User: The target is a Fido domain-containing protein from a Candidatus Aenigmatarchaeota archaeon.

Target sequence: MNSEYIISKDQIKWINRKYGGGLRSDAEIESALHLGKGKSAFRKIAYLWRAILVGHPFTDGNKRTALITALTMLKACKIKTGKKVNENLVSGIRKIAGENVTNVNRIERLIRYAVTGD

Starting antibody Fv, numbered sequentially along each chain: VH: QVQLQESGPGLVKPSETLSLTCTVSGFSISNYYWSWIRQPPGKGLEWIGYISYSGSTNFHSPLKSRVTISVDTSKNQFSLKLSSVTAADTAVYYCAKGGDARDYLSNVARGFDYWGQGTLVTVSS VL: DIQMTQSPSSLSASVGDRVTITCRASENIIGLLAWYQQKQGKAPKLLLYAFGNLEDGVPSRFSGSGSGTDYTLTISSLQPEDFATYFCQHVPGGSQTFGQGTKLEIK

Modelled complex:
């Protein structure tokens, strides 16, 4: 019931401050959190990754914030992570940012691949 | 093989400046974040600060006013200066390797994976 | 700066025991914590980095858990080479602090 978001907007902003970023706007993060309500962990992360990696809500540290947000959410859901999962998530982040991927289904597939290796 | 080696005077007089150098082999110094950490005898670890290849620094707040960290890429070295030392600055000083400075994602979530052997610096008259 | 407080400060255990060491942060650090092992007269060695990830070459008997402000290092079956001092550390790229250490001694 109370786990509809897994992570809060304030926690995401706190993560970014550790990497020296400043906030431009949290509107896309807020929207991503609401779109993810009632969705799987992978889908929730996908909405947030689109908001962070493409929407650039922060002046700096968007990729690092996206990585730590995903790892925090996967851990909270007791989904196994480790060196290989982390490397695959980094690869996915670079692909989304470099190609400006906006399709949430494609972002979700990249996240699922990172976790499952398929 | 990666090696980090601290060097510098083992004895420093009170009120003077402690000066140490870390020589890095096996990695280009320009690729990573580099830190100084100290450990007073029989006590815990205290992070002093880091430097990146770009010259970006950050320091432990209580030490910030007394600390300078610098890099010399031609010698593959980075250095610590700690001014106005007292007996409380007596410690084993370590240099340590952080994440890849060229890839800002690589320093996320990682600690220090390579350390020097440490060098004792005693502050005494 | 974030303060890291370890407990216990020292601990006696026998080979084969399950050992736990705790680390408390002064604020929520969301799993951004590393663990180090330091043997007498040696530099620290990285064991675990953030989110309980095991450093290469570290035995699987070492594991990390916790969330928010409270974190635990566990050694599932203590070996003779595990007697050392253990430190936690908050691990962003910025200002950092270590815990004060936990000395693990043979009983």
């Amino acid at each position: 019931m109370n786990s509809e978001y897994i992570i809060s907007k304030d926690q995401i902003k706190w993560i970014n401050r550790k990497y020296g970023g400043g906030l431009r706007s949290d509107a896309e993060i807020e929207s991503a959190l609401h779109l993810g309500k009632g969705k799987s962990a992978f889908r929730k992360i996908a909405y947030l990754w689109r908001a962070i990696l493409v929407g650039h809500p922060f002046t700096d540290g968007n990729k690092r914030t996206a990585l730590i947000t995903a790892l925090t959410m996967l851990k909270a859901c007791k989904i196994k992570t480790g060196k290989k999962v982390n490397e695959n998530l980094v690869s996915g982040i670079r692909k989304i940012a470099g190609e400006n991927v906006t399709n949430v289904n494609r972002i979700e597939r990249l996240i699922r691949y990172a976790v499952t290796g398929d | 093989q990666v090696q980090l080696q601290e060097s510098g005077p083992g004895l420093v007089k009170p009120s003077e400046t402690l000066s140490l150098t870390c020589t890095v082999s096996g990695f280009s110094i320009s690729n990573y974040y580099w830190s100084w950490i100290r450990q007073p005898p029989g006590k815990g670890l205290e992070w002093i600060g880091y430097i990146s290849y770009s010259g970006s620094t950050n320091f432990h707040s209580p030490l910030k006013s007394r600390v300078t960290i610098s890099v010399d890429t031609s010698k593959n070295q980075f250095s610590l200066k700690l001014s106005s030392v007292t007996a409380a600055d007596t410690a084993v000083y370590y240099c340590a390797k952080g994440g890849d400075a060229r890839d800002y994602l690589s320093n996320v979530a990682r600690g220090f994976d390579y350390w020097g052997q440490g060098t004792l610096v005693t502050v005494s008259s | 700066d974030i303060q890291m407080t370890q407990s216990p400060s020292s601990l006696s255990a026998s080979v084969g025991d399950r050992v736990t060491i705790t680390c408390r942060a002064s604020e929520n650090i969301i799993g951004l914590l590393a663990w180090y092992q330091q043997k007498q007269g040696k530099a620290p060695k990285l064991l675990l980095y953030a989110f309980g990830n095991l450093e290469d070459g570290v035995p699987s008997r070492f594991s990390g858990s916790g969330s928010g402000t409270d974190y635990t290092l566990t050694i599932s079956s203590l070996q003779p080479e595990d007697f050392a001092t253990y430190f936690c550390q908050h691990v962003p790229g910025g200002s950092q602090t270590f815990g004060q250490g936990t000395k693990l001694e043979i009983k």

Expert: All structures and outcomes here come from comparing computed predictions of the interface, not from measurements.

User: What does L:I30K do in the light chain?

Expert: L:Ile30, in CDR-L1, rests against the target's Trp14 and Ile15. The lysine mutant is predicted to bind more weakly, so the starting design stays. No reliable pose emerges, but a charged group probably suits this hydrophobic helix surface poorly.

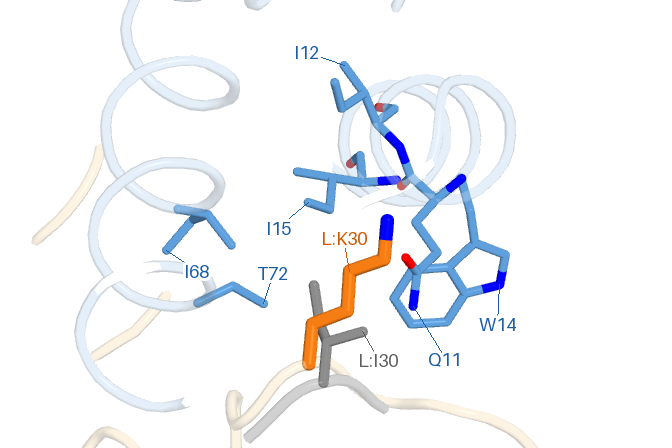
L:I30K overlaid on the earlier pose near Trp14 and Ile15, with the old side chain gray, the new one orange and target residues blue. These views use one predicted model apiece and draw its polar contacts as dashes; the description keeps to bonds found in a majority of the models.

User: What about L:L32R, in the same loop?

Expert: L:Leu32 contacts the target's Ile68. Arginine is predicted to be deleterious, and leucine stays. The mutant cannot be placed with confidence, though the cost may come from putting a long, charged side chain beside a nonpolar one.

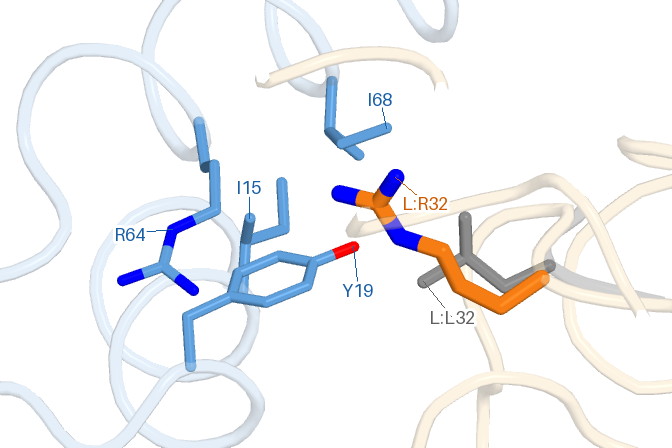
L:L32R overlaid on the earlier pose, with target Ile15, Tyr19, Arg64 and Ile68.

User: And H:A109L, in the heavy chain?

Expert: H:Ala109, in CDR-H3, only grazes the target's Tyr19. This mutant is predicted to bind more tightly and becomes the best design so far. Leucine reaches target Leu71 and Asn86, probably filling space that alanine leaves empty. Elsewhere, L:Glu27 gains a salt bridge to target Lys18, while L:Leu32 loosens its contact with Ile68.

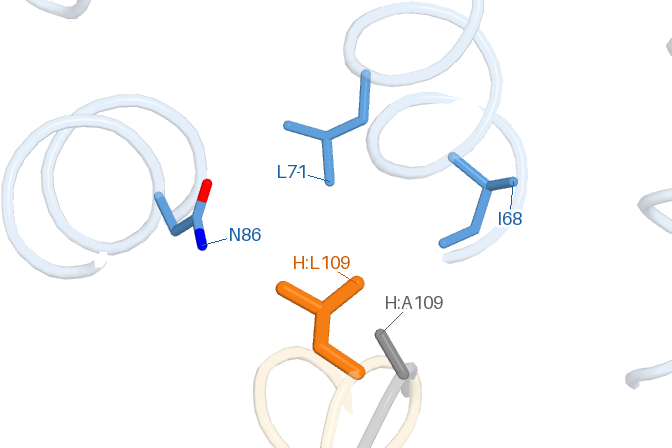
H:A109L with target Ile68, Leu71 and Asn86.

User: How does L:L32F fare on that background?

Expert: L:Leu32 now just brushes the target's Tyr19 and Ile68. Phenylalanine brings a large predicted loss and is dropped. There is no dependable pose to inspect, but hydrophobicity alone seems insufficient here, and a rigid ring may not fit.

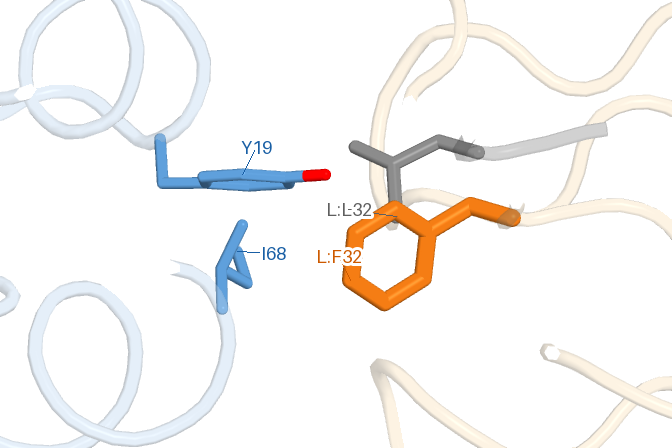
L:L32F with target Tyr19 and Ile68.

User: What happens with L:F51Y?

Expert: L:Phe51, in CDR-L2, lies against the target's Ile68, Leu71, Thr72 and Lys75, and makes a backbone hydrogen bond to Lys75. The mutant is predicted to bind more weakly, so phenylalanine remains. Tyrosine keeps most of the packing but loses Thr72 and the hydrogen bond. Accommodating its hydroxyl may shift the ring along this largely nonpolar helix face.

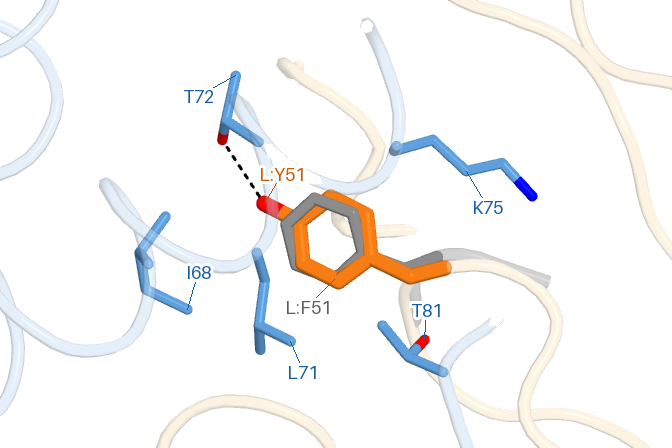
L:F51Y with target Ile68, Leu71, Thr72 and Lys75.

User: What does L:G31H do?

Expert: L:Gly31, in CDR-L1, has no consistent contact with the target. Histidine is predicted to be beneficial and joins H:A109L in the best design so far. Its ring settles against target Lys75, so the benefit probably comes from adding contact where there was no side chain.

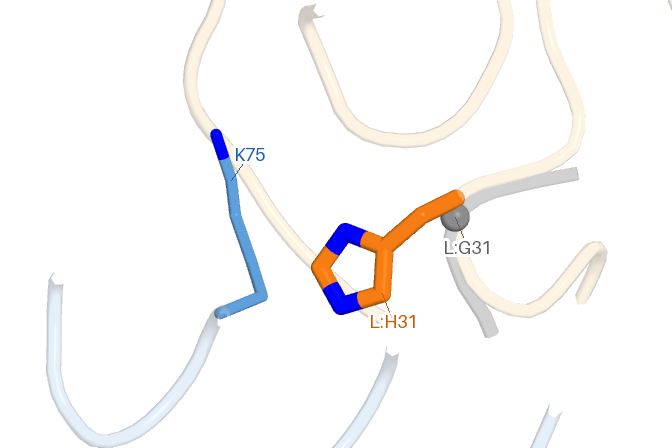
L:G31H with target Lys75.

User: And L:G52R, at another glycine?

Expert: L:Gly52, in CDR-L2, makes only glancing contact with the target's Lys75. The mutant is predicted to bind far more weakly, and glycine is kept. Its pose is uncertain. Arginine may be too large for the space, or its positive charge may be repelled by Lys75 and the target's nearby Lys78.

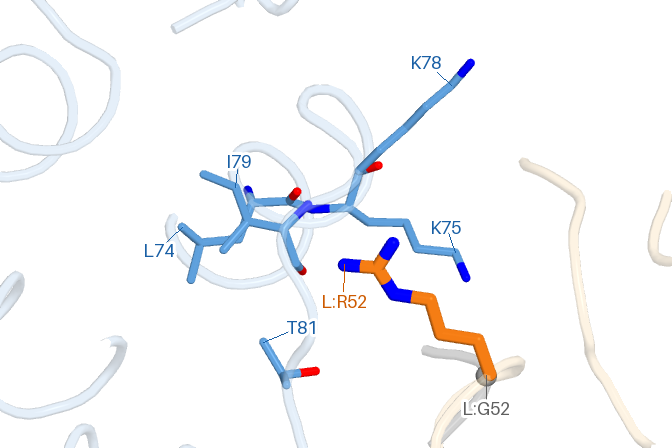
L:G52R overlaid on the earlier pose, with target Leu74, Lys75 and Lys78.

User: What about the framework mutation L:Y49F?

Expert: L:Tyr49 hydrogen-bonds to the backbone of the target's Lys83. Removing the hydroxyl is predicted to be roughly neutral, and the change is not carried forward. Phenylalanine packs against Lys83 instead, suggesting either that the bond contributes little or that the packing compensates for it.

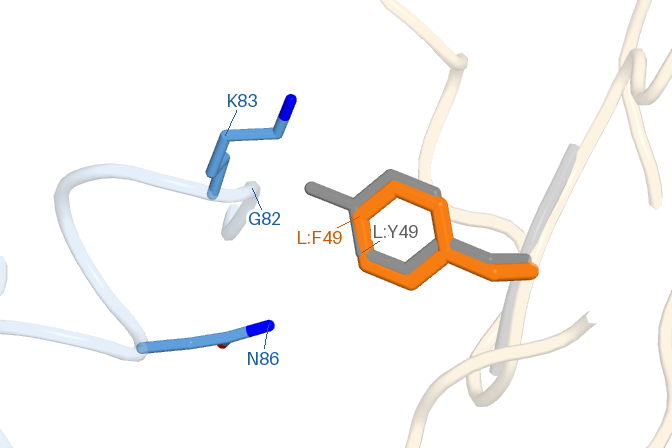
L:Y49F with target Gly82, Lys83 and Asn86.

User: How does H:L105Q compare?

Expert: H:Leu105, in CDR-H3, nestles among the target's Lys63, Arg64, Leu67 and Val90. Glutamine gives a predicted loss, so leucine stays. The Leu67 contact disappears while the others persist. H:Arg102 gains a backbone hydrogen bond to target Arg94, and L:Phe51 loses its own to Lys75. A polar amide is probably a poorer match for a site lined by hydrophobic residues and the carbon stems of lysine and arginine.

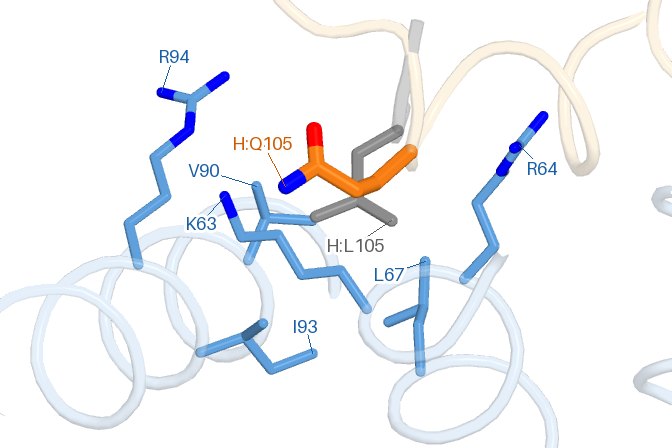
H:L105Q with target Lys63, Arg64, Leu67 and Val90.

User: What does L:I30F do?

Expert: L:Ile30 currently touches the target's Trp14, Ile15 and Ile68. With phenylalanine the antibody is predicted to bind more tightly, making this the best design so far. The ring keeps Trp14 and Ile15, gives up Ile68 and adds target Gln11 and Lys18. Broader coverage of that helix seems to outweigh what is lost elsewhere: the packing of L:Asn28 against Trp14 and a hydrogen bond from L:Asn53 to target Thr81.

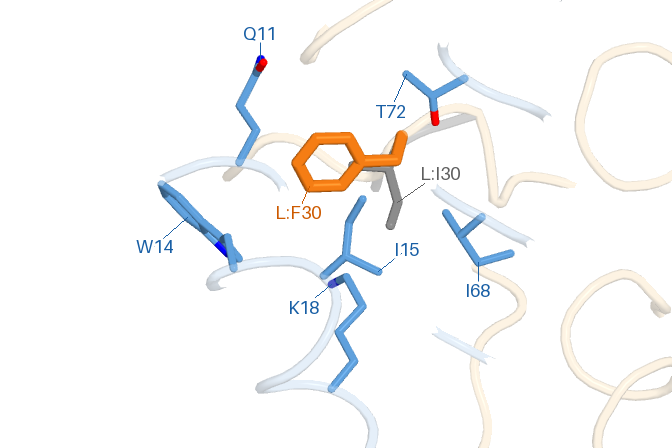
L:I30F with target Gln11, Trp14, Ile15 and Lys18.

User: And L:F51N?

Expert: In this design L:Phe51 covers the target's Ile68, Leu71 and Thr72, with its backbone hydrogen bond to Lys75. Asparagine is predicted to be deleterious and is set aside. The backbone bond survives, but the packing at this position vanishes. L:His31 picks up target Thr72 and L:Ala50 gains a backbone hydrogen bond to Lys75, apparently too little to replace the ring's nonpolar surface.

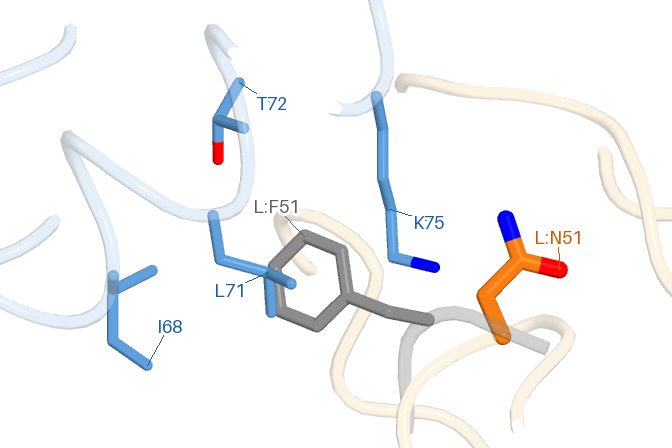
L:F51N with target Ile68, Leu71, Thr72 and Lys75.

User: How does L:F51Y behave now that CDR-L1 has changed?

Expert: L:Phe51 starts from those same contacts with target Ile68, Leu71, Thr72 and Lys75. The result is again a predicted loss, and phenylalanine stays. Tyrosine packs only against Leu71 and hydrogen-bonds to Thr72, while L:Asn53 gains hydrogen bonds to target Asn86 and the Lys83 backbone. Every replacement for L:Phe51 sheds some packing, which suggests that close fit matters more here than extra polar contacts.

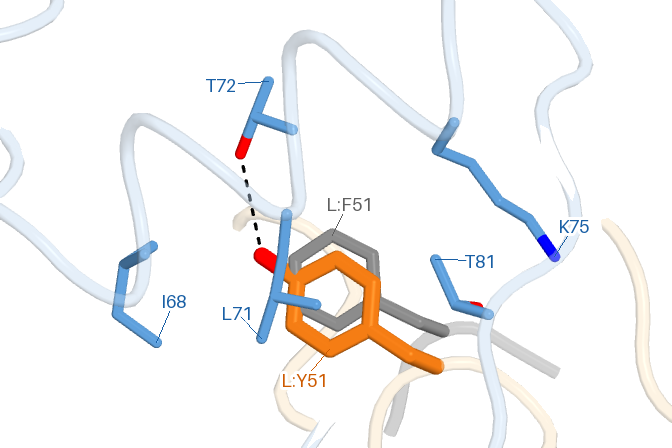
L:F51Y with target Ile68, Leu71, Thr72 and Lys75.

User: What about L:N28T?

Expert: L:Asn28, in CDR-L1, lightly touches the target's Gln11 and Lys18. Predicted binding is essentially unchanged, so asparagine is retained. Threonine makes a backbone hydrogen bond to Lys18, which may be worth little at the rim of the interface, where water competes for it.

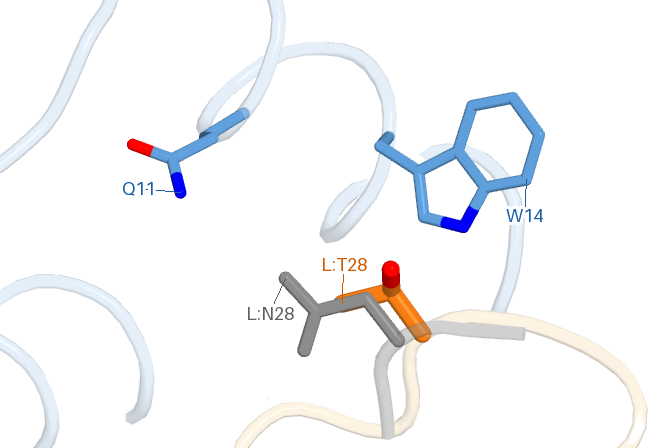
L:N28T with target Gln11 and Trp14.

User: What happens with L:L32K?

Expert: L:Leu32 sits against the target's Ile68 in the best design so far. Lysine is predicted to be strongly deleterious and is discarded, with no trustworthy pose to explain why. Since arginine and phenylalanine also give predicted losses, the position probably needs both leucine's nonpolar character and its shape.

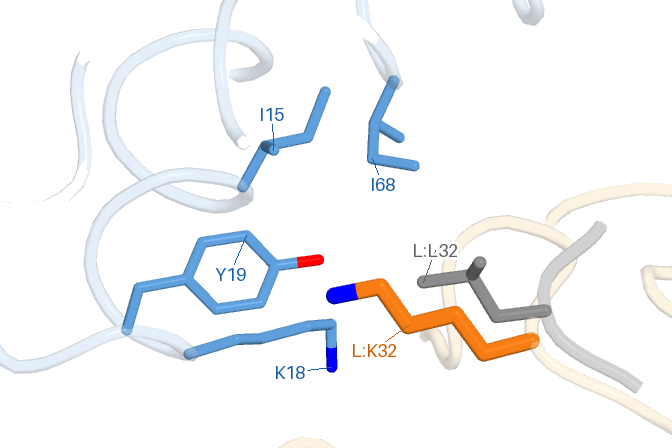
L:L32K overlaid on the earlier pose, with target Ile15, Lys18, Tyr19 and Ile68.

User: And L:H31K, next door?

Expert: L:His31 leans on the target's Lys75. This mutant is predicted to bind much more weakly, so histidine stays. The new contacts cannot be read reliably. Repulsion between the lysines is a plausible cause, whereas a mostly uncharged histidine could lie there without that penalty.

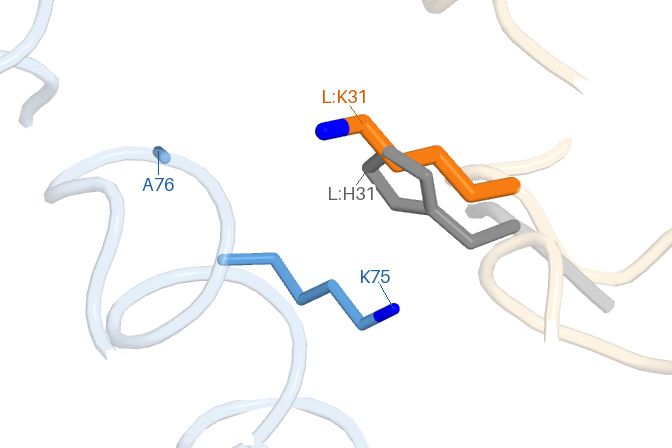
L:H31K with target Lys75 and Ala76.

User: What does H:L105R do?

Expert: H:Leu105 now contacts the target's Lys63, Arg64, Leu67, Val90 and Ile93. Weaker binding is predicted with arginine, and leucine is kept. Of those contacts, only Val90 remains. Elsewhere, H:Tyr104 meets target Lys63, L:Ile2 meets Trp14 and L:Asn53 hydrogen-bonds to Asn86, while L:Glu27 loses its salt bridge to Lys18. As with glutamine, a polar end seems ill suited to this site, and the neighboring positive charges may add to the cost.

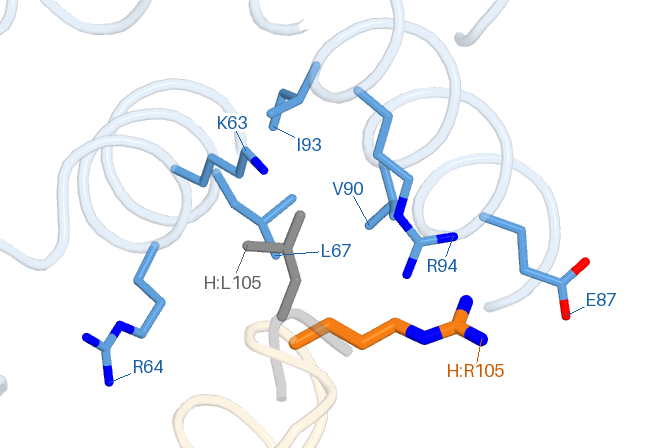
H:L105R with target Lys63, Arg64, Leu67, Val90 and Ile93.

User: How does L:P92I fare?

Expert: L:Pro92, in CDR-L3, makes no lasting contact with the target. Isoleucine brings a predicted gain and is carried forward. It packs against target Trp14 and Lys18, while L:Ile2 also reaches Trp14 and L:Gly93 forms a backbone hydrogen bond to target Tyr19. L:Glu27 loses its salt bridge to Lys18, and L:Phe51 its contact with Ile68. The added hydrophobic contact probably outweighs these losses, and removing proline may also let the loop adjust.

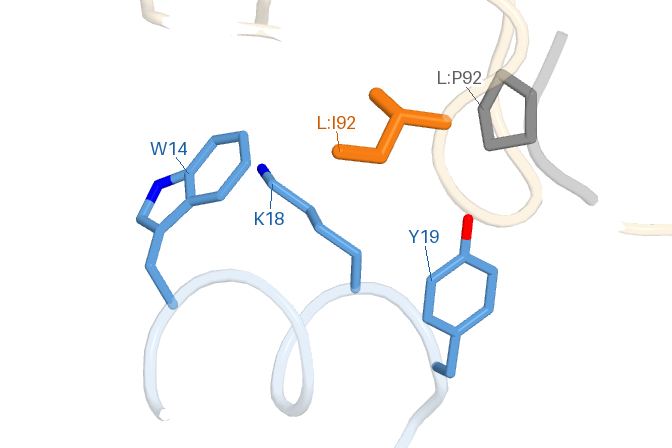
L:P92I with target Trp14, Lys18 and Tyr19.

User: Which design is best overall?

Expert: It is H:A109L + L:I30F + L:G31H + L:P92I, which is predicted to bind far more tightly than the starting antibody and has a confidently modelled interface.

Its sequence: VH: QVQLQESGPGLVKPSETLSLTCTVSGFSISNYYWSWIRQPPGKGLEWIGYISYSGSTNFHSPLKSRVTISVDTSKNQFSLKLSSVTAADTAVYYCAKGGDARDYLSNVLRGFDYWGQGTLVTVSS VL: DIQMTQSPSSLSASVGDRVTITCRASENIFHLLAWYQQKQGKAPKLLLYAFGNLEDGVPSRFSGSGSGTDYTLTISSLQPEDFATYFCQHVIGGSQTFGQGTKLEIK

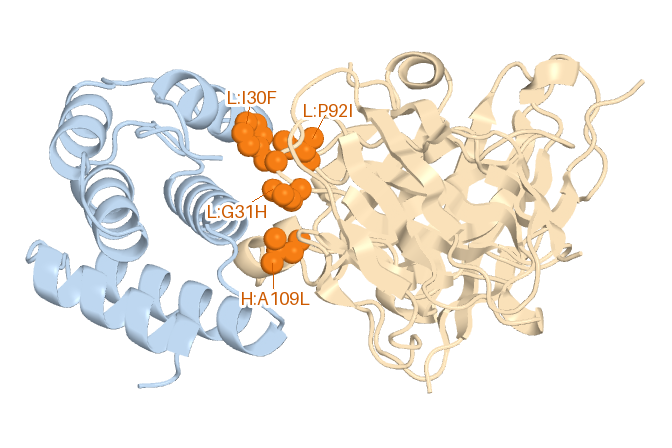
The whole final complex, with the target pale blue, the binder pale orange and side chains that differ from the start as orange spheres.

User: What does this target want from a binder?

Expert: The predictions favor uncharged, mostly hydrophobic side chains fitted against its helices. Around target Trp14, Ile15 and Lys18, they favor the aromatic L:Phe30 and the branched L:Ile92. Along target Ile68 to Lys75, they favor leucines at L:32 and H:109, a plain phenyl ring at L:51 and histidine at L:31. H:Leu105 supplies the aliphatic side chain preferred between target Lys63, Arg64, Val90 and Ile93. Most of the predicted gains come from positions that previously made little or no contact.

The modelled interface also includes packing by H:Tyr104 and H:Val108, and salt bridges from H:Asp103 to target Arg94 and from L:Asp56 to target Lys83, although no mutant tests those residues.

The predictions argue against lysine or arginine wherever they are tried, at L:30, L:31, L:32, L:52 and H:105, probably because this surface mixes hydrophobic patches with positive charges. They also disfavor phenylalanine at L:32 and more polar replacements for L:Phe51 or H:Leu105, even when new hydrogen bonds appear in exchange for the lost packing.